A phenylalanine set among the nonpolar residues of a helix marked the binding site on the target, a Rap1a immunity protein domain-containing protein from Alphaproteobacteria. A nanobody against this site was varied in rounds, each starting from the best design so far, termed the parent sequence. All structures and binding outcomes were computed predictions, and none was measured.

Target sequence: MMKFNKSLFCMVLTLSAQGLQAQDSEGMKLTSDGRFPMVEELCGLVIGDAFAKLTMLKRQNGSPMSEVMADALDADKTFGLSGTMREMVIDAYERPRFSTKEHRERAVADFANEWMLSCYKAQR

Starting nanobody: QVQLQESGGGLVQAGGSLRLSCAASGSTELIGSMGWYRQAPGKEREFVAGIIGEVIAYYADSVKGRFTISRDNDTVYLQMNSLKPEDTAVYYCAATEFFLVSRPSDISYWGQGTQVTVSS

Residues were numbered sequentially along each chain, without an antibody numbering scheme. In the starting model, the binder's CDR2 lay against that phenylalanine, F51, along with target V46 and F79, and formed backbone hydrogen bonds with target T31 and S32. CDR3 met F51 and the target helix bearing D71 and D74, while CDR1 reached target L57.

## Round 1: G32R

Binder G32, in CDR1, made only marginal contact with target L54. Its replacement by arginine was predicted to be strongly deleterious, and the variant could not be placed reliably on the target. There was probably too little room for a long, charged side chain beside this nonpolar part of the helix.

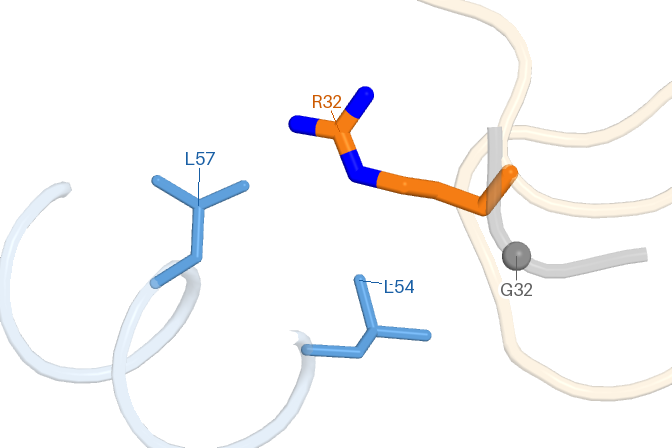
G32R is shown with target L54 and L57, with the old side chain in gray, the new one in orange and target residues in blue. The close-ups each come from a single predicted structure, whose polar contacts are dashed; the discussion ignores those that don't recur across predictions.

## Round 2: L100F

Phenylalanine replaced CDR3 residue L100, which rested against target D74, T78 and F79. The substitution was predicted to be neutral and was not kept. The ring retained those contacts and added target M28 and A75, but CDR2 lost packing against target T31, F51 and F79, which may have offset the additions.

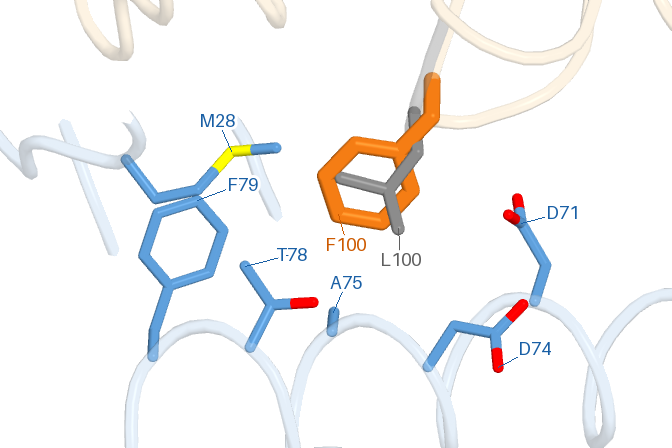
L100F is shown with target M28, D71, D74, A75, T78 and F79.

## Round 3: L30D

In CDR1, L30 lay against target L57 and was changed to aspartate. Predicted binding stayed about the same, and the parent sequence was retained. The aspartate only grazed target L57 and N61, and contacts elsewhere were both gained and lost. The leucine's packing had apparently contributed little.

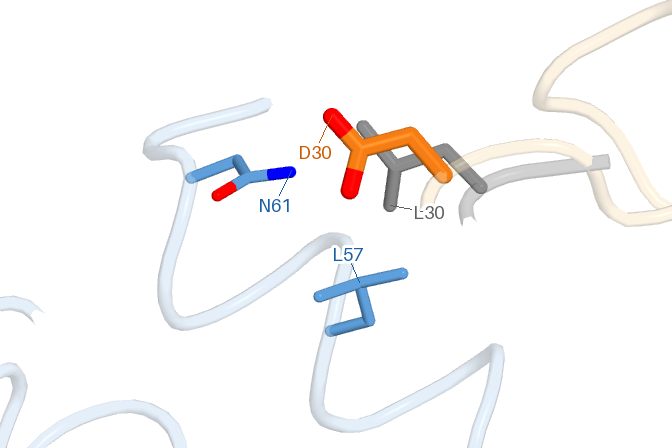
L30D is shown beside target L57 and N61.

## Round 4: I52V/F99W/I107K

These substitutions were made together. Binder I52, in CDR2, contacted target F51 and F79. In CDR3, F99 sat in a pocket formed by target F51, L54, D71, A72, A75 and M85, whereas I107 had no consistent partner. The combination gave a predicted gain and became the parent sequence.

Binder W99 occupied the same pocket, reached target T55 and formed a hydrogen bond to the backbone of target A50. Binder K107 made a salt bridge with target E67, and V52 kept only the contact with target F79. A fuller pocket and the new charge pair were both plausible causes, but their contributions could not be separated.

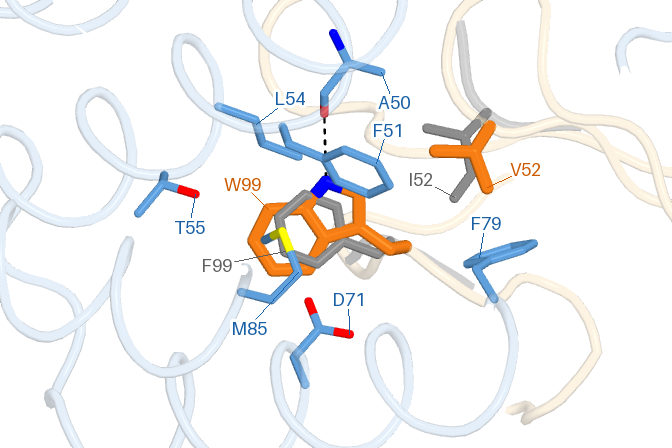
F99W and I52V are shown with target A50, F51, L54, T55, D71, F79 and M85.

## Round 5: G53S

Serine was introduced at G53, a CDR2 residue in faint contact with target A50. The result was neutral in the prediction, so glycine stayed. The serine sat against A50 and hydrogen-bonded to target D49, a bond that perhaps only repaid the cost of removing water from the hydroxyl.

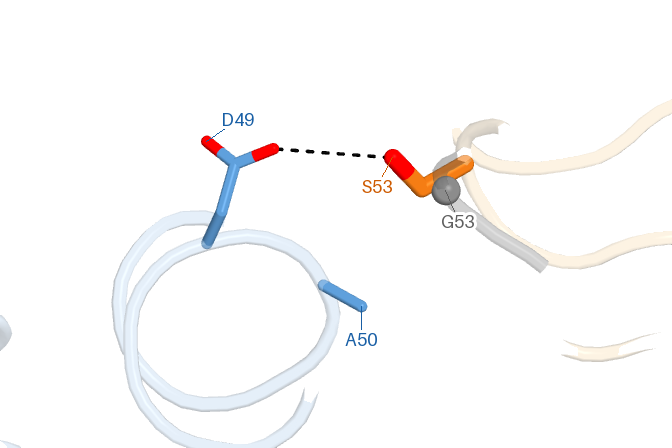
G53S is shown next to target D49 and A50.

## Round 6: Y59Q

Binder Y59, in CDR2, brushed target S32 and was exchanged for glutamine. The variant was neither a better nor a poorer predicted binder and was set aside. Glutamine found no lasting contact, suggesting that the tyrosine's light touch mattered little.

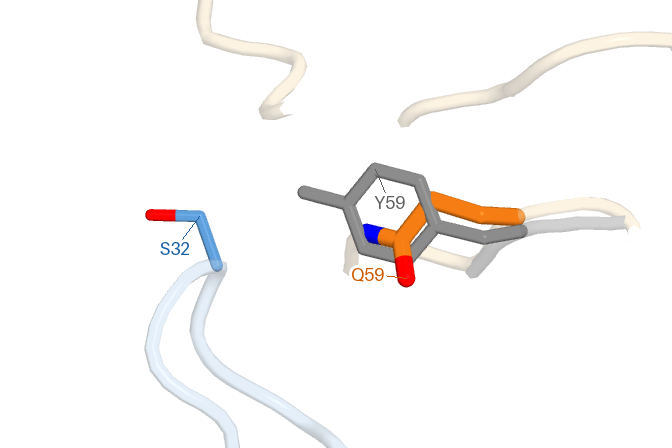
Y59Q is shown with target S32.

## Round 7: F98Q

The ring of CDR3 residue F98 lay across target E67 and D71. Substituting glutamine was predicted to be neutral, leaving the parent sequence unchanged. Glutamine held on to D71 but not E67, and binder A57 gained a backbone hydrogen bond with target K29. A polar side chain seemed acceptable against this acidic surface.

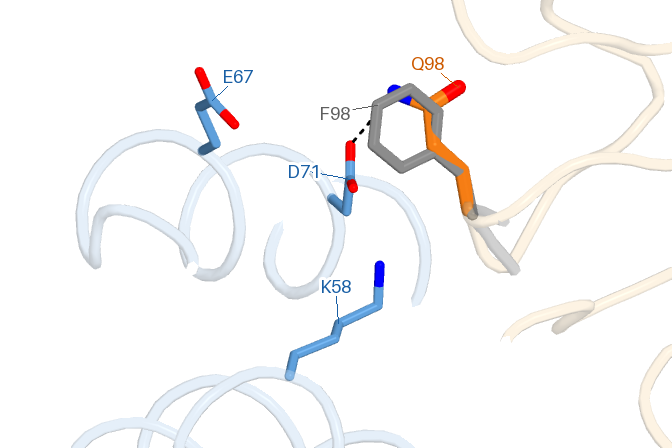
F98Q is shown with target K58, E67 and D71.

## Round 8: Y59F

This substitution removed the hydroxyl from binder Y59, still in slight contact with target S32. No appreciable change was predicted, and tyrosine was retained. Like glutamine, phenylalanine made no persistent contact, consistent with a position at the margin of the interface.

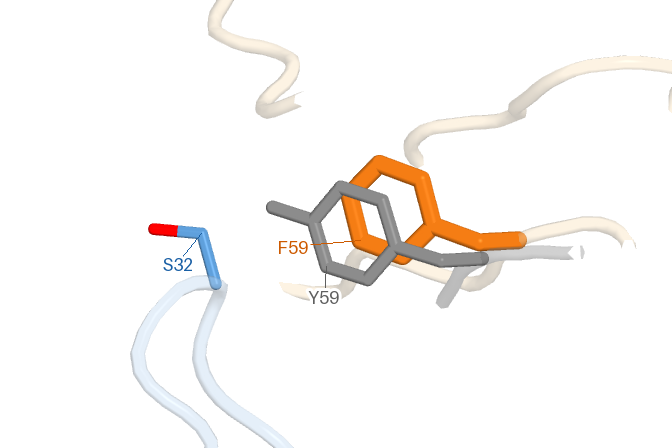
Y59F is shown with target S32.

## Round 9: L30W

Tryptophan replaced CDR1 residue L30, which by this stage only skimmed target L54, L57 and N61. The variant was a better predicted binder and was carried forward. The indole settled against target L57, K58 and N61. Elsewhere, binder V55 regained contact with target V46, and W99 lost target T55. The large ring probably covered a stretch of helix that neither leucine nor aspartate could span.

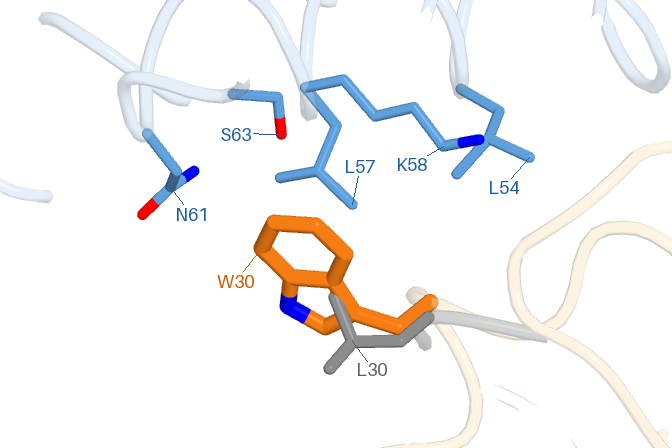
L30W is shown with target L54, L57, K58, N61 and S63.

## Round 10: G53A

Binder G53, at the edge of contact with target A50, was changed to alanine. This was predicted to be beneficial, and A53 entered the parent sequence. Its methyl group met target V46. Because serine had been neutral here, albeit in an earlier parent sequence, the likely advantage was a small addition of nonpolar bulk with no hydroxyl to satisfy.

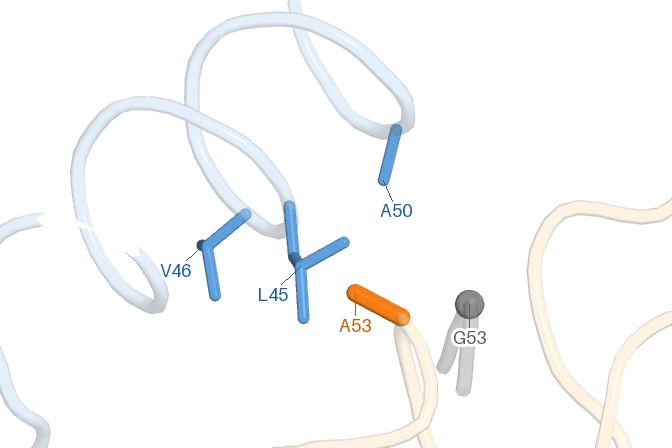
G53A is shown with target L45, V46 and A50.

## Round 11: L100N

Asparagine took the place of CDR3 residue L100, which leaned on target D74, T78 and F79. A predicted gain followed, and the substitution was kept. Binder N100 touched D74 and T78 only lightly, and V55 lost its packing against target T31. The contacts did not explain the gain, although a polar residue may have suited a partly exposed position better than leucine or phenylalanine.

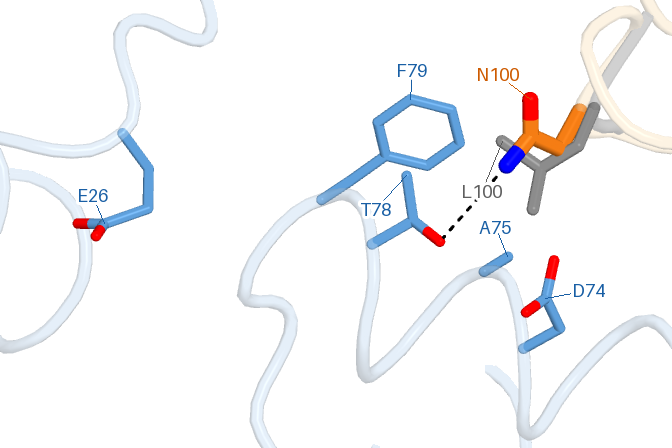
L100N is shown with target E26, D74, A75, T78 and F79.

## Round 12: I56E/R103Y/K107H

In CDR2, I56 lay against target V46 and F79. In CDR3, R103 formed a salt bridge with target D74, and K107 now only just reached target E67. Replacing them together produced a large predicted loss, and the variant was discarded.

No dependable model of the complex emerged. A carboxylate placed against the nonpolar target residues V46 and F79 was a plausible cause, but so was the removal of positive charge near the acidic helix, and no single substitution could be blamed.

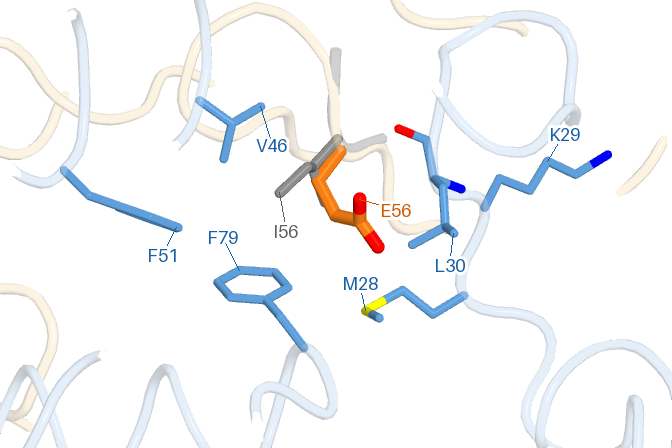
I56E is shown with the variant laid onto the earlier design's pose, among target M28, K29, L30, V46, F51 and F79.

## Round 13: K107N

Binder K107, with its glancing contact to target E67, was next changed alone to asparagine. The variant was a poorer predicted binder, so lysine stayed. Asparagine had no stable target contact, although binder N100 gained a hydrogen bond to target D74. The lysine may have supplied an electrostatic attraction to E67 that did not require close packing.

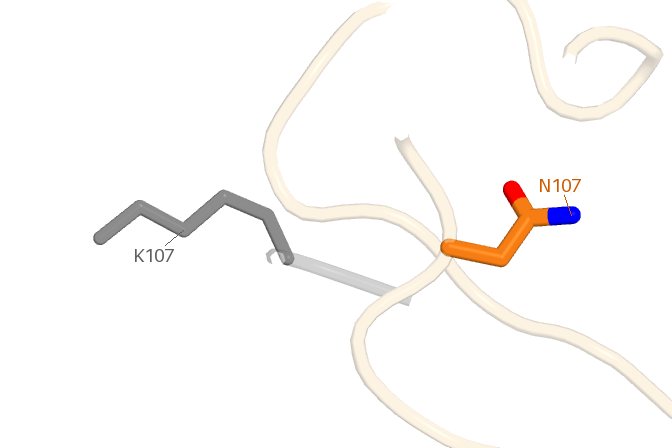
K107N is shown with the old binder laid onto the new pose and no target residue near enough to be drawn.

## Round 14: Y59K

Lysine was placed at binder Y59, whose only contact remained a faint one with target S32. The prediction was essentially unchanged, and the substitution was not adopted. Lysine did not engage the target steadily, so this position appeared indifferent to aromatic, amide and basic side chains alike.

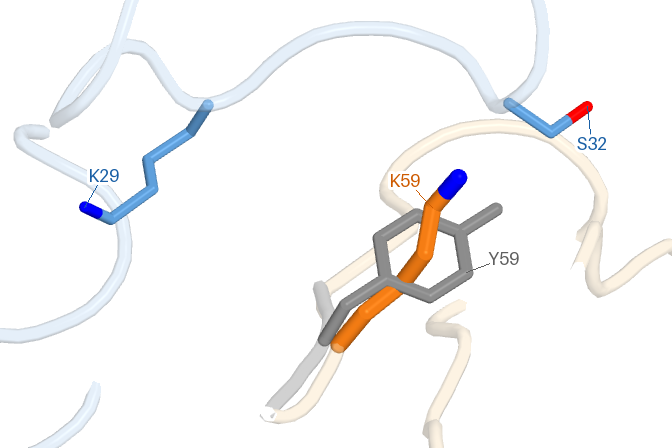
Y59K is shown with target K29 and S32.

## Round 15: R103Q

CDR3 residue R103 lay against target D74 and paired with its charge. Its replacement by glutamine was predicted to be neutral, and the parent sequence stood. Glutamine made no sustained contact, so the salt bridge appeared dispensable, as is common for ion pairs exposed to water.

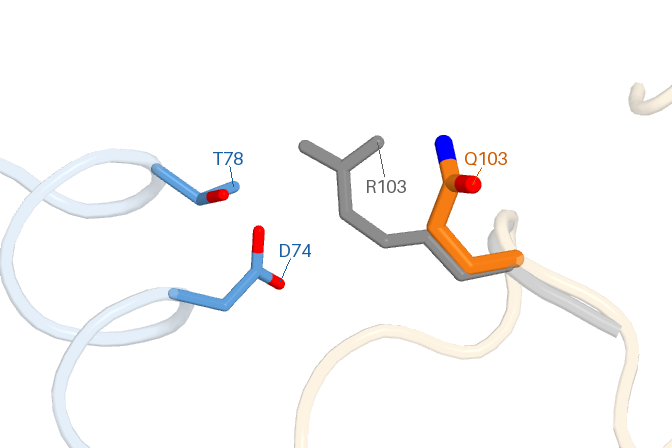
R103Q is shown with target D74 and T78.

## Round 16: W99Y

Tyrosine replaced binder W99, which was enclosed by target A50, F51, L54, D71, A75 and M85 and hydrogen-bonded to D71 through both backbone and side chain. The predicted loss was large, and tryptophan was retained.

Tyrosine kept most of the pocket contacts and hydrogen-bonded to target T55, while binder N100 gained contacts nearby. However, the packing against A50 and the side-chain bond to D71 were gone. The smaller ring probably fitted less well and carried a hydroxyl into largely nonpolar surroundings.

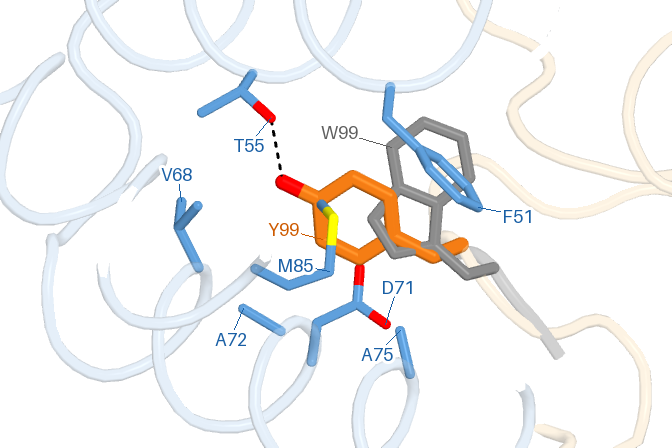
W99Y is shown with target F51, T55, V68, D71, A72, A75 and M85.

## Round 17: F98L

Binder F98, resting on target E67 and D71, was changed to leucine. The variant was a much poorer predicted binder and was dropped. Leucine kept D71 and lost E67, while new contacts appeared elsewhere, including a salt bridge from framework K64 to target D24.

Glutamine had lost the same contact without penalty in an earlier parent sequence, so the contacts did not account for this result. A branched aliphatic group may have suited the acidic surface less well than a flat ring or an amide.

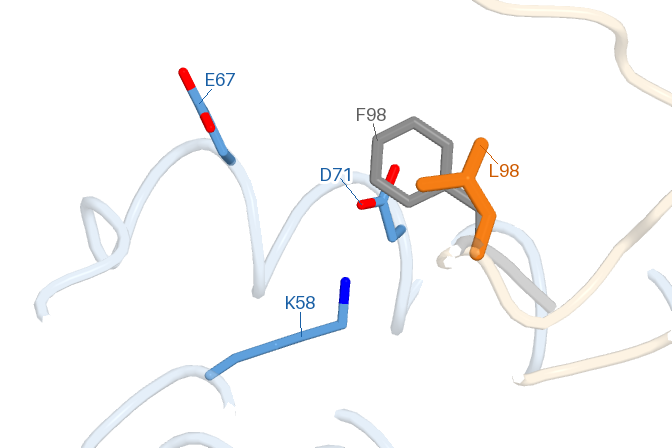
F98L is shown with target K58, E67 and D71.

## Round 18: V55S

Serine replaced CDR2 residue V55, whose side chain nestled among target P37, L45 and V46 while its backbone paired with target T31 and S32. The substitution was predicted to be deleterious and was not kept. Serine instead contacted and hydrogen-bonded to target E41, and both the nonpolar contacts and the backbone pairing disappeared. Valine had probably helped hold CDR2 in register with the target loop.

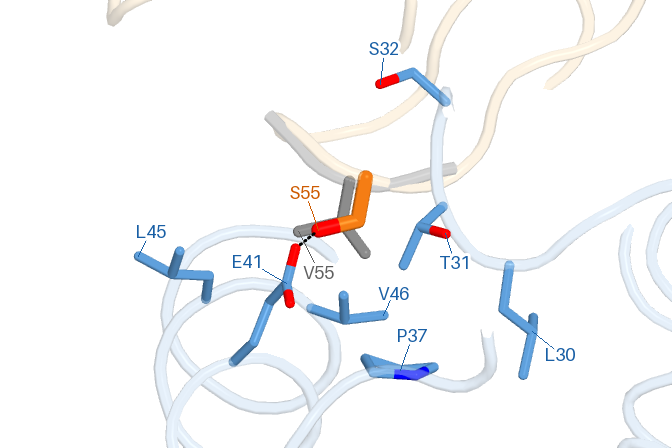
V55S is shown with target L30, T31, S32, P37, E41, L45 and V46.

## The resulting design

The best design overall came from round 11 and carried L30W/I52V/G53A/F99W/L100N/I107K. It was a far better predicted binder than the starting nanobody, and its interface was modelled with confidence.

Final nanobody: QVQLQESGGGLVQAGGSLRLSCAASGSTEWIGSMGWYRQAPGKEREFVAGIVAEVIAYYADSVKGRFTISRDNDTVYLQMNSLKPEDTAVYYCAATEFWNVSRPSDKSYWGQGTQVTVSS

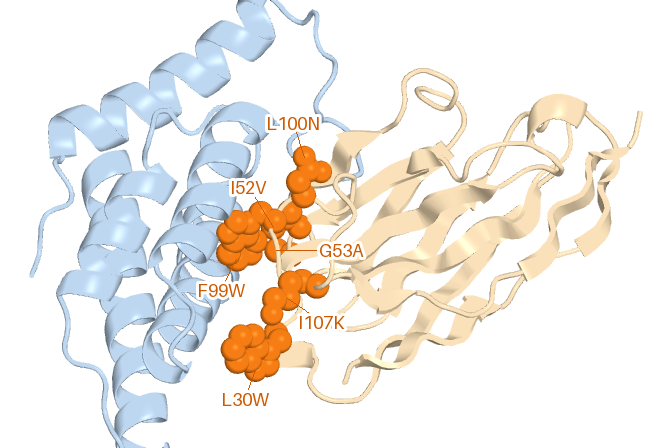
The final complex is shown with the target in pale blue, the binder in pale orange and the side chains that differ from the start as orange spheres.

The predictions favored a binder built around the nonpolar surface at target F51. Tryptophan at binder position 99 filled the pocket there and was much preferred to tyrosine, while another at position 30 covered target L57, K58 and N61. In CDR2, they favored alanine at 53 and valine at 55, with backbone pairing to the target loop and with V52, I56 and Y58 gathered around target F79. Along the acidic helix, they favored asparagine at binder position 100 and lysine at 107, and accepted phenylalanine or glutamine at 98. Position 59 tolerated every substitution tried, and 103 did not need its charge.

The changes to avoid, according to the predictions, were arginine at binder position 32, serine at 55, leucine at 98, tyrosine at 99, asparagine at 107 and the combination I56E/R103Y/K107H. New hydroxyl groups at 53, 55 and 99 each found a hydrogen bond without a predicted gain, and at those positions the predictions favored a well-fitted nonpolar side chain.